Biochemist: The target is a HAD family hydrolase from Gammaproteobacteria, and the binder is a nanobody, numbered sequentially rather than by antibody convention.

Target: MSYLDDEIIEYFKKNNTEITTLTKIKHDLMVEKMSQSIPFSVTNIAWSLLKNSIYLGIATSKTSMDALVEKIKLTTESDVIIIGDTTDDAYSIGIKHLSPALGIFSTIPQHTYITQESLDWIAGISFEGYIYFSKL

Starting nanobody: QLQLVESGGGLVQPGGSLRLSCEASGFTLSDFDMGWYRQAPGKQRELVAFISSRDYTRYADSVKGRFTISRDNAKNTVYLQMNSLRPEDTAIYYCAAHDLENGEGKTYWGKGTPVTVSS

Co-folded model of the target and the binder:
């Protein structure tokens, strides 16, 4: 929904956080790559079918959100891609902005995915707030 | 003073129905995104139903087709109609409001209303 994207963009503007929207071409390619490589159950990644998946907790817990941020930072120093199943746009952000960015995306009523173009790993925050990470 | 007060919880048999109410005071409910969360014993608080300030609704897969969130702006109240209740729906149910004007993602919580589904 475009109003959800408007809220995200407004937040980052107010906080002077650099964020970019993926082009339609890059966004579509990323979604296609995810759908071909990752098992989905109805509307979400079937995390139980990913052998390397780990559960990190619930998004209403600051400790769990911090654990997700730490796990991603241990995995990469490069920009990450954030894709949601309800937001219209996908976003690229620098790793230094990851914590405040995930704070906002966790309030969006969607399944949120965090990854990179290579798709070597994927993290998720489900609509219910469950947090997962998996190497792929 | 912003407050959310839940009511309508109780004991119900499997297959039964309950309607939860969350009355807001000190603010206009239609300006907020609203959610019903639940926390079962020994579990973490999960979002089960959401209604945006623009009446977009979404449900957790575990309750989809059984639960309905709705809003009555004239009564400044959000509802959760829970049908076909199951023992796994046993939890304390919390109403939450997100402040749309504040970019910090501030959430206001009610005290919760307990729901027990047992024969």
């Amino acid at each position: 929904m475009s109003y959800l994207d408007d809220e995200i963009i407004e937040y980052f503007k107010k906080n002077n956080t650099e964020i970019t929207t993926l082009t339609k071409i890059k966004h579509d390619l990323m979604v296609e790559k995810m759908s071909q490589s990752i098992p989905f159950s109805v509307t979400n990644i079937a995390w139980s079918l990913l052998k390397n998946s780990i559960y990190l907790g619930i998004a209403t817990s600051k400790t769990s959100m911090d654990a997700l941020v730490e796990k991603i930072k241990l995995t990469t120093e490069s920009d990450v891609i954030i894709i949601g199943d309800t937001t219209d746009d996908a976003y690229s952000i620098g790793i230094k902005h990851l914590s405040p960015a995930l704070g906002i995306f966790s309030t969006i009523p969607q399944h949120t995915y965090i990854t990179q173009e290579s798709l070597d790993w994927i993290a998720g925050i489900s609509f219910e707030g469950y947090i997962y990470f998996s190497k792929l | 003073q912003l407050q959310l007060v839940e009511s309508g919880g109780g004991l119900v048999q499997p297959g039964g129905s309950l309607r939860l109410s969350c009355e807001a005071s000190g603010f206009t409910l239609s300006d907020f995104d609203m959610g019903w969360y639940r926390q079962a014993p020994g579990k973490q608080r999960e979002l089960v139903a959401f209604i945006s300030s623009r009446d977009y609704t979404r449900y957790a897969d575990s309750v989809k087709g059984r639960f309905t969130i709705s809003r009555d702006n004239a009564k400044n109240t959000v509802y959760l109609q829970m049908n076909s209740l199951r023992p796994e729906d046993t939890a304390i149910y919390y109403c939450a409001a997100h402040d749309l004007e504040n970019g910090e993602g501030k959430t206001y919580w009610g005290k919760g209303t307990p729901v027990t589904v047992s024969s």

What is the site like?

Structural biologist: It spans helices, loops and strands. The nanobody's CDR2 meets target Tyr3, Asp85, Thr86, Pro109 and Phe127, while its framework lies against target Thr60, Phe127, Glu128 and Tyr130. Every effect reflects a prediction model's assessment of the interface, so structures and outcomes are computed, not measured.

Biochemist: So if I introduce S52L and H98S into the nanobody, does binding go down?

Structural biologist: Yes, predicted binding drops sharply. Ser52 in CDR2 hydrogen-bonds to target Tyr3, and His98 in CDR3 grazes target Thr107. Leucine cannot make that hydrogen bond, but the variant has no reliable placement, and either mutation could be responsible.

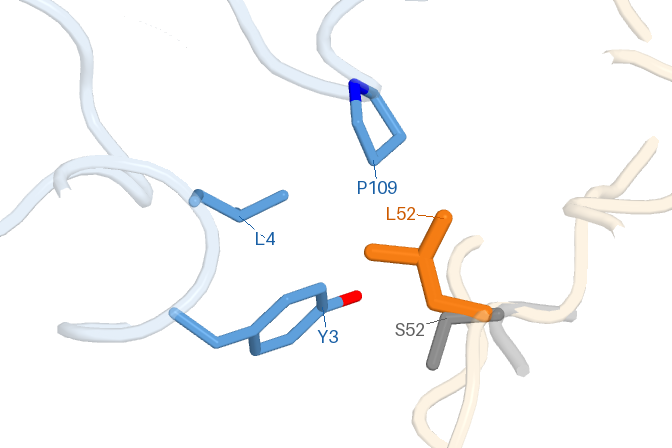
S52L overlaid on the earlier pose, with the old side chain gray, the new one orange, and target Tyr3, Leu4 and Pro109 blue. In every panel, a dashed line is a polar contact in that particular model; a bond that most other predictions lack is treated as absent in the text.

Biochemist: Is binding lost with F50S and H98Y?

Structural biologist: Yes, modelled binding declines steeply. Phe50 in CDR2 rests against target Pro109 and Phe127, a nonpolar patch that a small, polar serine would probably cover poorly. But His98, beside target Thr107, changes too, and the new pose is too uncertain to interpret.

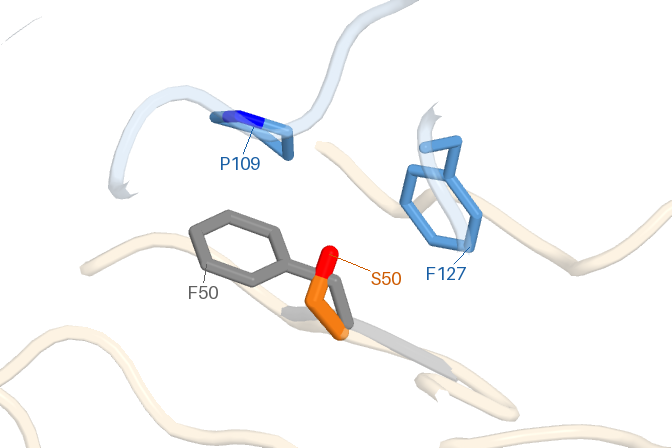
F50S overlaid on the earlier pose, beside target Pro109 and Phe127.

Biochemist: Is the version with D33T and R54G a better binder than the running best?

Structural biologist: No, it's predicted to be much poorer. In CDR1, Thr33 removes a negative charge near target Glu7, but in CDR2, Gly54 gives up most of the arginine's packing against target Tyr3. The hydrogen bond to that tyrosine also passes from binder Ser52 to Ser53. The lost packing may outweigh any relief of repulsion.

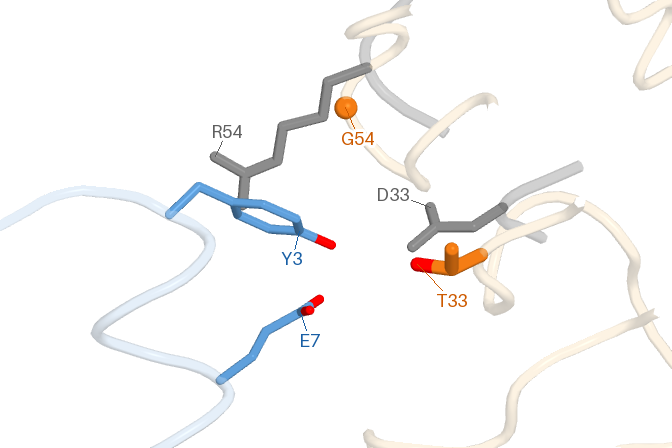
R54G and D33T with target Tyr3 and Glu7.

Biochemist: How do H98D and L100Y look for binding?

Structural biologist: Poor; computed binding deteriorates badly. In CDR3, His98 and Leu100 only brush target Thr107 and Glu7, respectively. Aspartate might repel that glutamate, or tyrosine might crowd it, but there is no dependable pose to check.

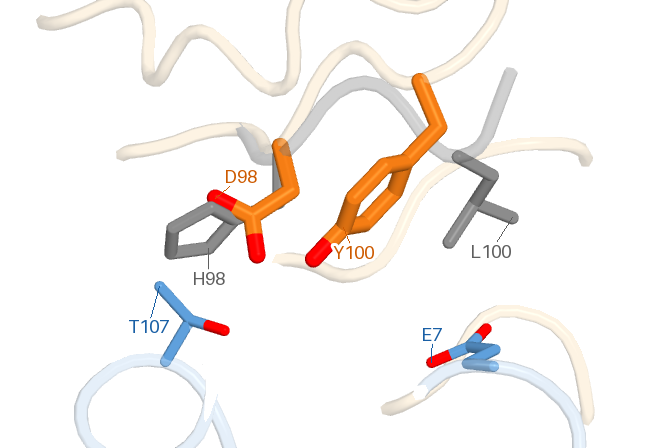
H98D and L100Y overlaid on the earlier pose, near target Glu7 and Thr107.

Biochemist: Do Y56T and R58Q reduce affinity for the target?

Structural biologist: Yes, predicted affinity decreases greatly, and the pose becomes uncertain. In CDR2, Tyr56 lies against target Met1, Thr86 and Pro109. Binder Arg58 forms a salt bridge with target Asp85, hydrogen-bonds to Thr86 and the Pro109 backbone, and leans on Phe127. Losing the ring and the charge together plausibly undoes much of this.

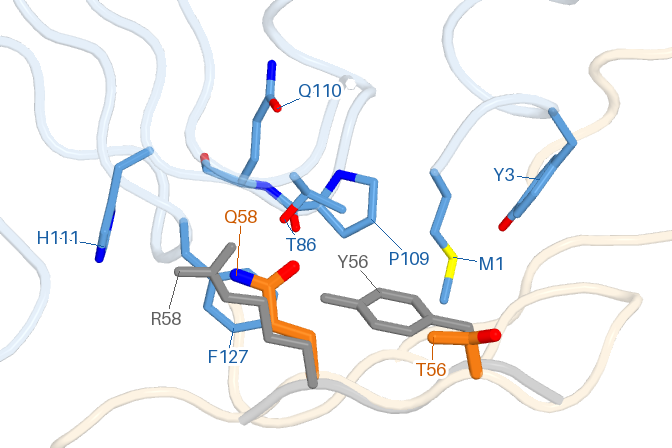
R58Q and Y56T overlaid on the earlier pose, near target Met1, Thr86, Pro109 and Phe127.

Biochemist: Do S52G and R58W improve affinity?

Structural biologist: No, expected affinity drops heavily, and the model cannot place the variant with confidence. Glycine has no hydroxyl for target Tyr3, and tryptophan no charge for target Asp85; either loss could matter. The start remains the running best.

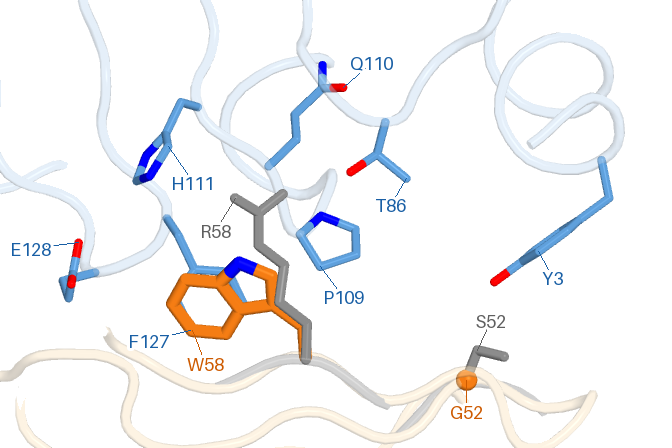
R58W and S52G overlaid on the earlier pose, near target Tyr3, Thr86, Pro109 and Phe127.

Biochemist: If I introduce G105P, does binding go down?

Structural biologist: No, predicted binding goes up. Gly105 in CDR3 has no consistent partner, whereas proline settles against target Gly103 and Ile104. Its ring offers that helix nonpolar surface and may stiffen the loop, apparently outweighing a lost backbone hydrogen bond between binder Arg45 and target Thr60. G105P is carried forward.

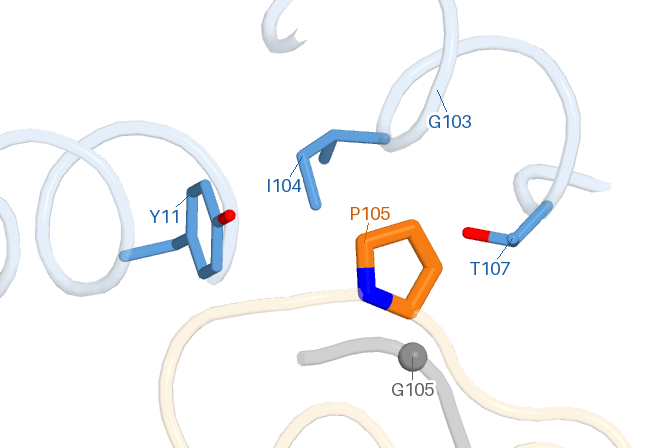
G105P with target Tyr11, Gly103, Ile104 and Thr107.

Biochemist: Is binding lost with P105L?

Structural biologist: Yes, computed binding declines severely. Proline's fit against target Gly103 and Ile104 gives way to an unreliable pose. Leucine is nonpolar too, so proline's compact shape or backbone constraint is probably what counts. Binder Pro105 stays.

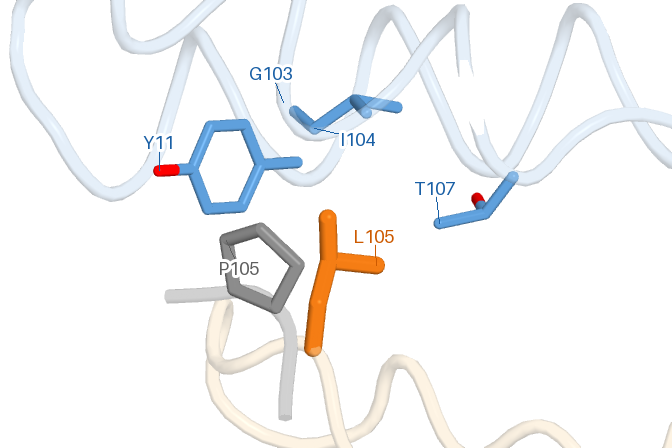
P105L with target Tyr11, Gly103, Ile104 and Thr107.

Biochemist: Does adding H98R and L100M make a better binder than the running best?

Structural biologist: Yes, it's predicted to be the better binder. His98 has no stable contact in the running best, but arginine forms a salt bridge with target Glu7, and both hydrogen-bonds to and rests against target Thr107. Binder Met100 turns leucine's glancing contacts into packing against target Glu7 and Ile104. Long, flexible side chains seem to suit these helices, though this round cannot divide the credit. Both are kept.

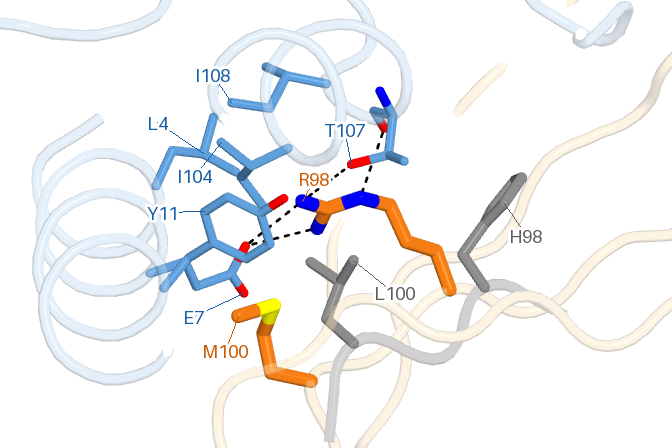
H98R and L100M with target Glu7, Tyr11, Ile104 and Thr107.

Biochemist: How do R98Q and G103H look for binding?

Structural biologist: Poor; modelled binding deteriorates sharply. Binder Gln98 still touches target Thr107 but loses the hydrogen bonds to it and the salt bridge to target Glu7. His103 in CDR3 hydrogen-bonds to target Asn15, which glycine only skims, yet that apparently doesn't compensate.

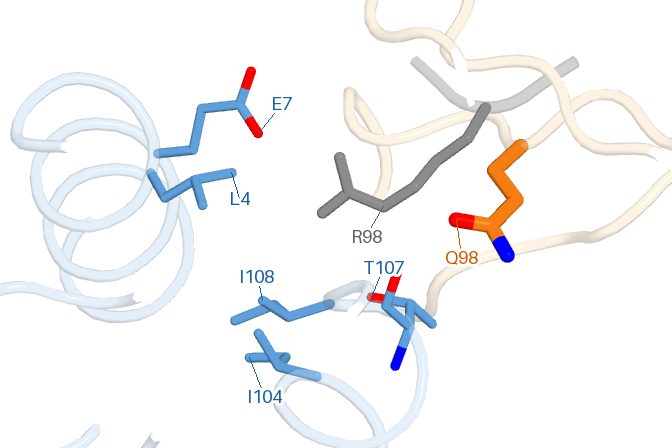
R98Q with target Glu7, Ile104 and Thr107.

Biochemist: Do D33N and N102D reduce affinity?

Structural biologist: No, predicted affinity increases, and both join the running best. Binder Asn33 gives up aspartate's contacts with target Tyr3 and just grazes target Tyr11 and Thr107, while Asp102 in CDR3 loses a backbone hydrogen bond to target Lys14. Those losses don't explain a gain, though removing the negative charge beside target Glu7 might. The pose also shifts: binder Arg54 now pairs with that glutamate, and binder Arg98 lies against target Thr60 and hydrogen-bonds to Ser106. Neither mutation is tested alone.

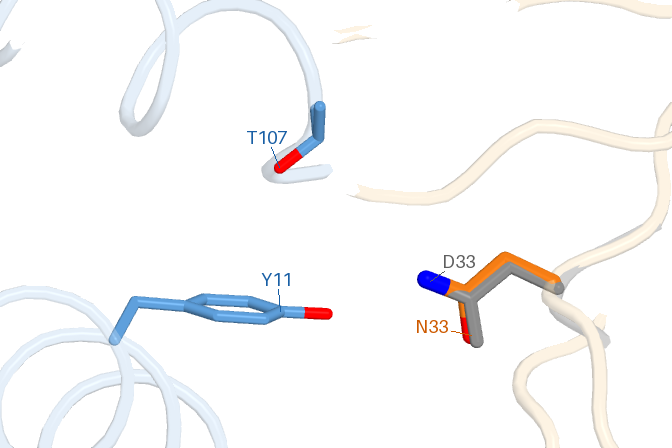
D33N near target Tyr11 and Thr107, with the old binder overlaid on the new pose.

Biochemist: Does R58E improve affinity?

Structural biologist: No, computed affinity drops steeply, leaving no trustworthy pose. Glutamate would face target Asp85 with a like charge and cannot donate arginine's hydrogen bond to the target's Pro109 backbone, which probably explains the loss.

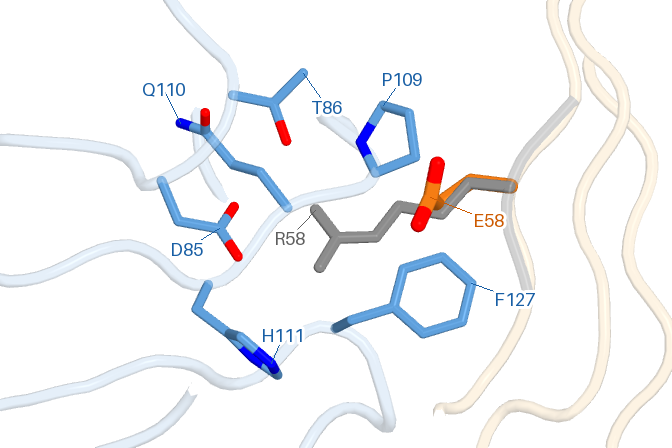
R58E overlaid on the earlier pose, near target Asp85, Thr86, Pro109 and Phe127.

Biochemist: If I introduce R54Y and R98Q, does binding go down?

Structural biologist: Yes, predicted binding falls a long way. Binder Tyr54 keeps the packing against target Tyr3 but not the salt bridge to Glu7. Binder Gln98 lets go of target Thr60 and Ser106 and scarcely reaches Thr107. Both rounds containing R98Q fare badly, which suggests that arginine matters, although each includes another mutation.

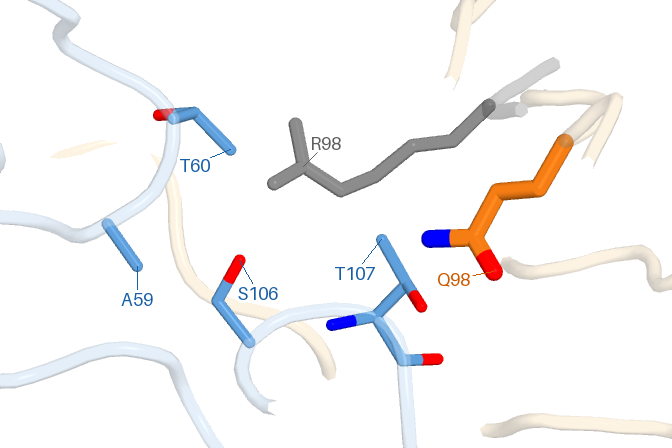
R98Q with target Ala59, Thr60, Ser106 and Thr107.

Biochemist: Is binding lost with R98W and G103L?

Structural biologist: Yes, modelled binding declines greatly. Binder Trp98 also trades arginine's contacts with target Thr60 and Ser106 for a faint touch on Thr107, so bulk seems no substitute. Binder Leu103 only skims target Tyr11 and Asn15, adding little over glycine.

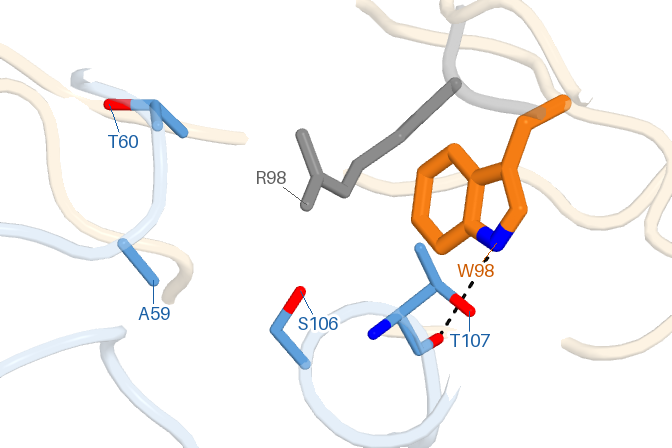
R98W with target Ala59, Thr60, Ser106 and Thr107.

Biochemist: Is the R58V version a better binder than the running best?

Structural biologist: No, it's predicted to be far poorer. Valine sits against target Pro109 and Phe127 but loses the salt bridge to target Asp85 and arginine's hydrogen bonds. A new salt bridge between binder Glu104 and target Lys62 doesn't rescue it. Packing alone appears insufficient here.

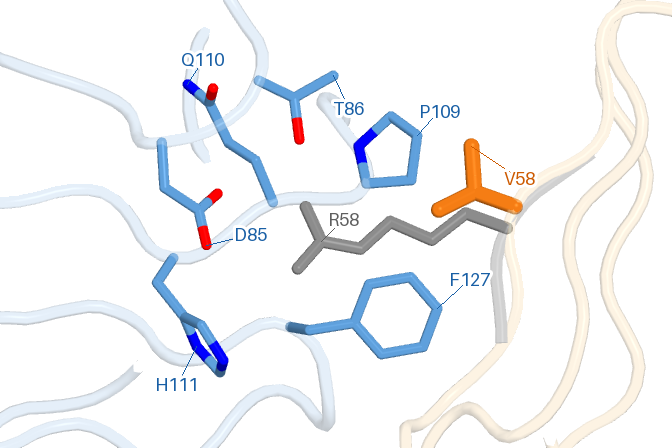
R58V with target Asp85, Thr86, Pro109 and Phe127.

Biochemist: Does S52V improve affinity?

Structural biologist: No, expected affinity drops, though less severely. Valine packs against target Tyr3 and Pro109 but lacks serine's hydrogen bond to the tyrosine, and binder Tyr56 loses its packing on that residue too. A small hydroxyl seems worth more here than extra nonpolar surface.

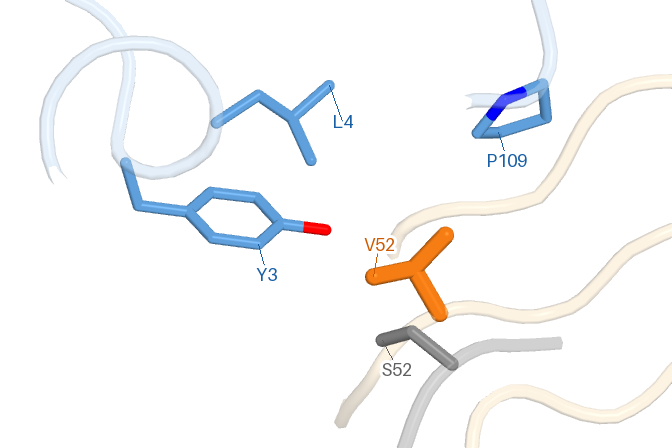
S52V with target Tyr3, Leu4 and Pro109.

Biochemist: Which design is best overall?

Structural biologist: The one carrying D33N, H98R, L100M, N102D and G105P. It is predicted to bind far better than the start, with a confidently modelled interface.

Its sequence: QLQLVESGGGLVQPGGSLRLSCEASGFTLSDFNMGWYRQAPGKQRELVAFISSRDYTRYADSVKGRFTISRDNAKNTVYLQMNSLRPEDTAIYYCAARDMEDGEPKTYWGKGTPVTVSS

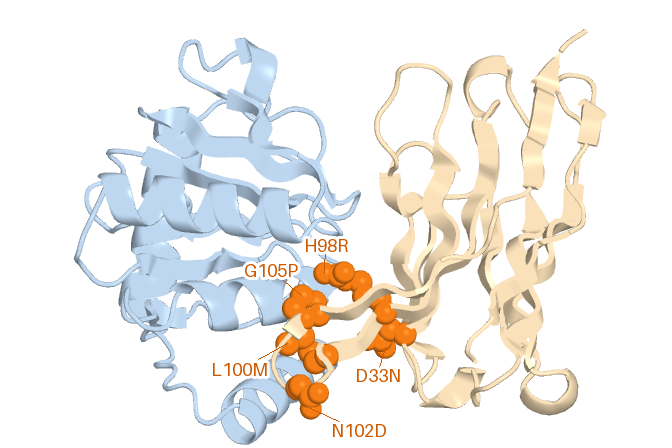
The whole final complex, with the target pale blue, the binder pale orange and side chains that differ from the start as orange spheres.

Biochemist: What does this target want from a binder?

Structural biologist: In CDR2, the predictions most clearly favor arginine at 58, for target Asp85 and its polar neighbors, and a small hydrogen-bonding serine at 52, for target Tyr3. In CDR3, they favor proline at 105, against the helix bearing target Gly103.

Paired mutations give weaker support for aromatic rings at binder positions 50 and 56 around target Pro109, arginines at 54 and 98, a flexible methionine at 100, and a neutral asparagine at 33. Framework Tyr37, Gln44, Glu46, Leu47, Ala60 and Asp61 also carry the modelled interface, though no round tests them.

The predictions argue against acidic or purely nonpolar side chains at 58, valine at 52 and leucine at 105. More tentatively, they disfavor replacing Arg98, shrinking the CDR2 aromatics, or putting negative charge beside target Glu7.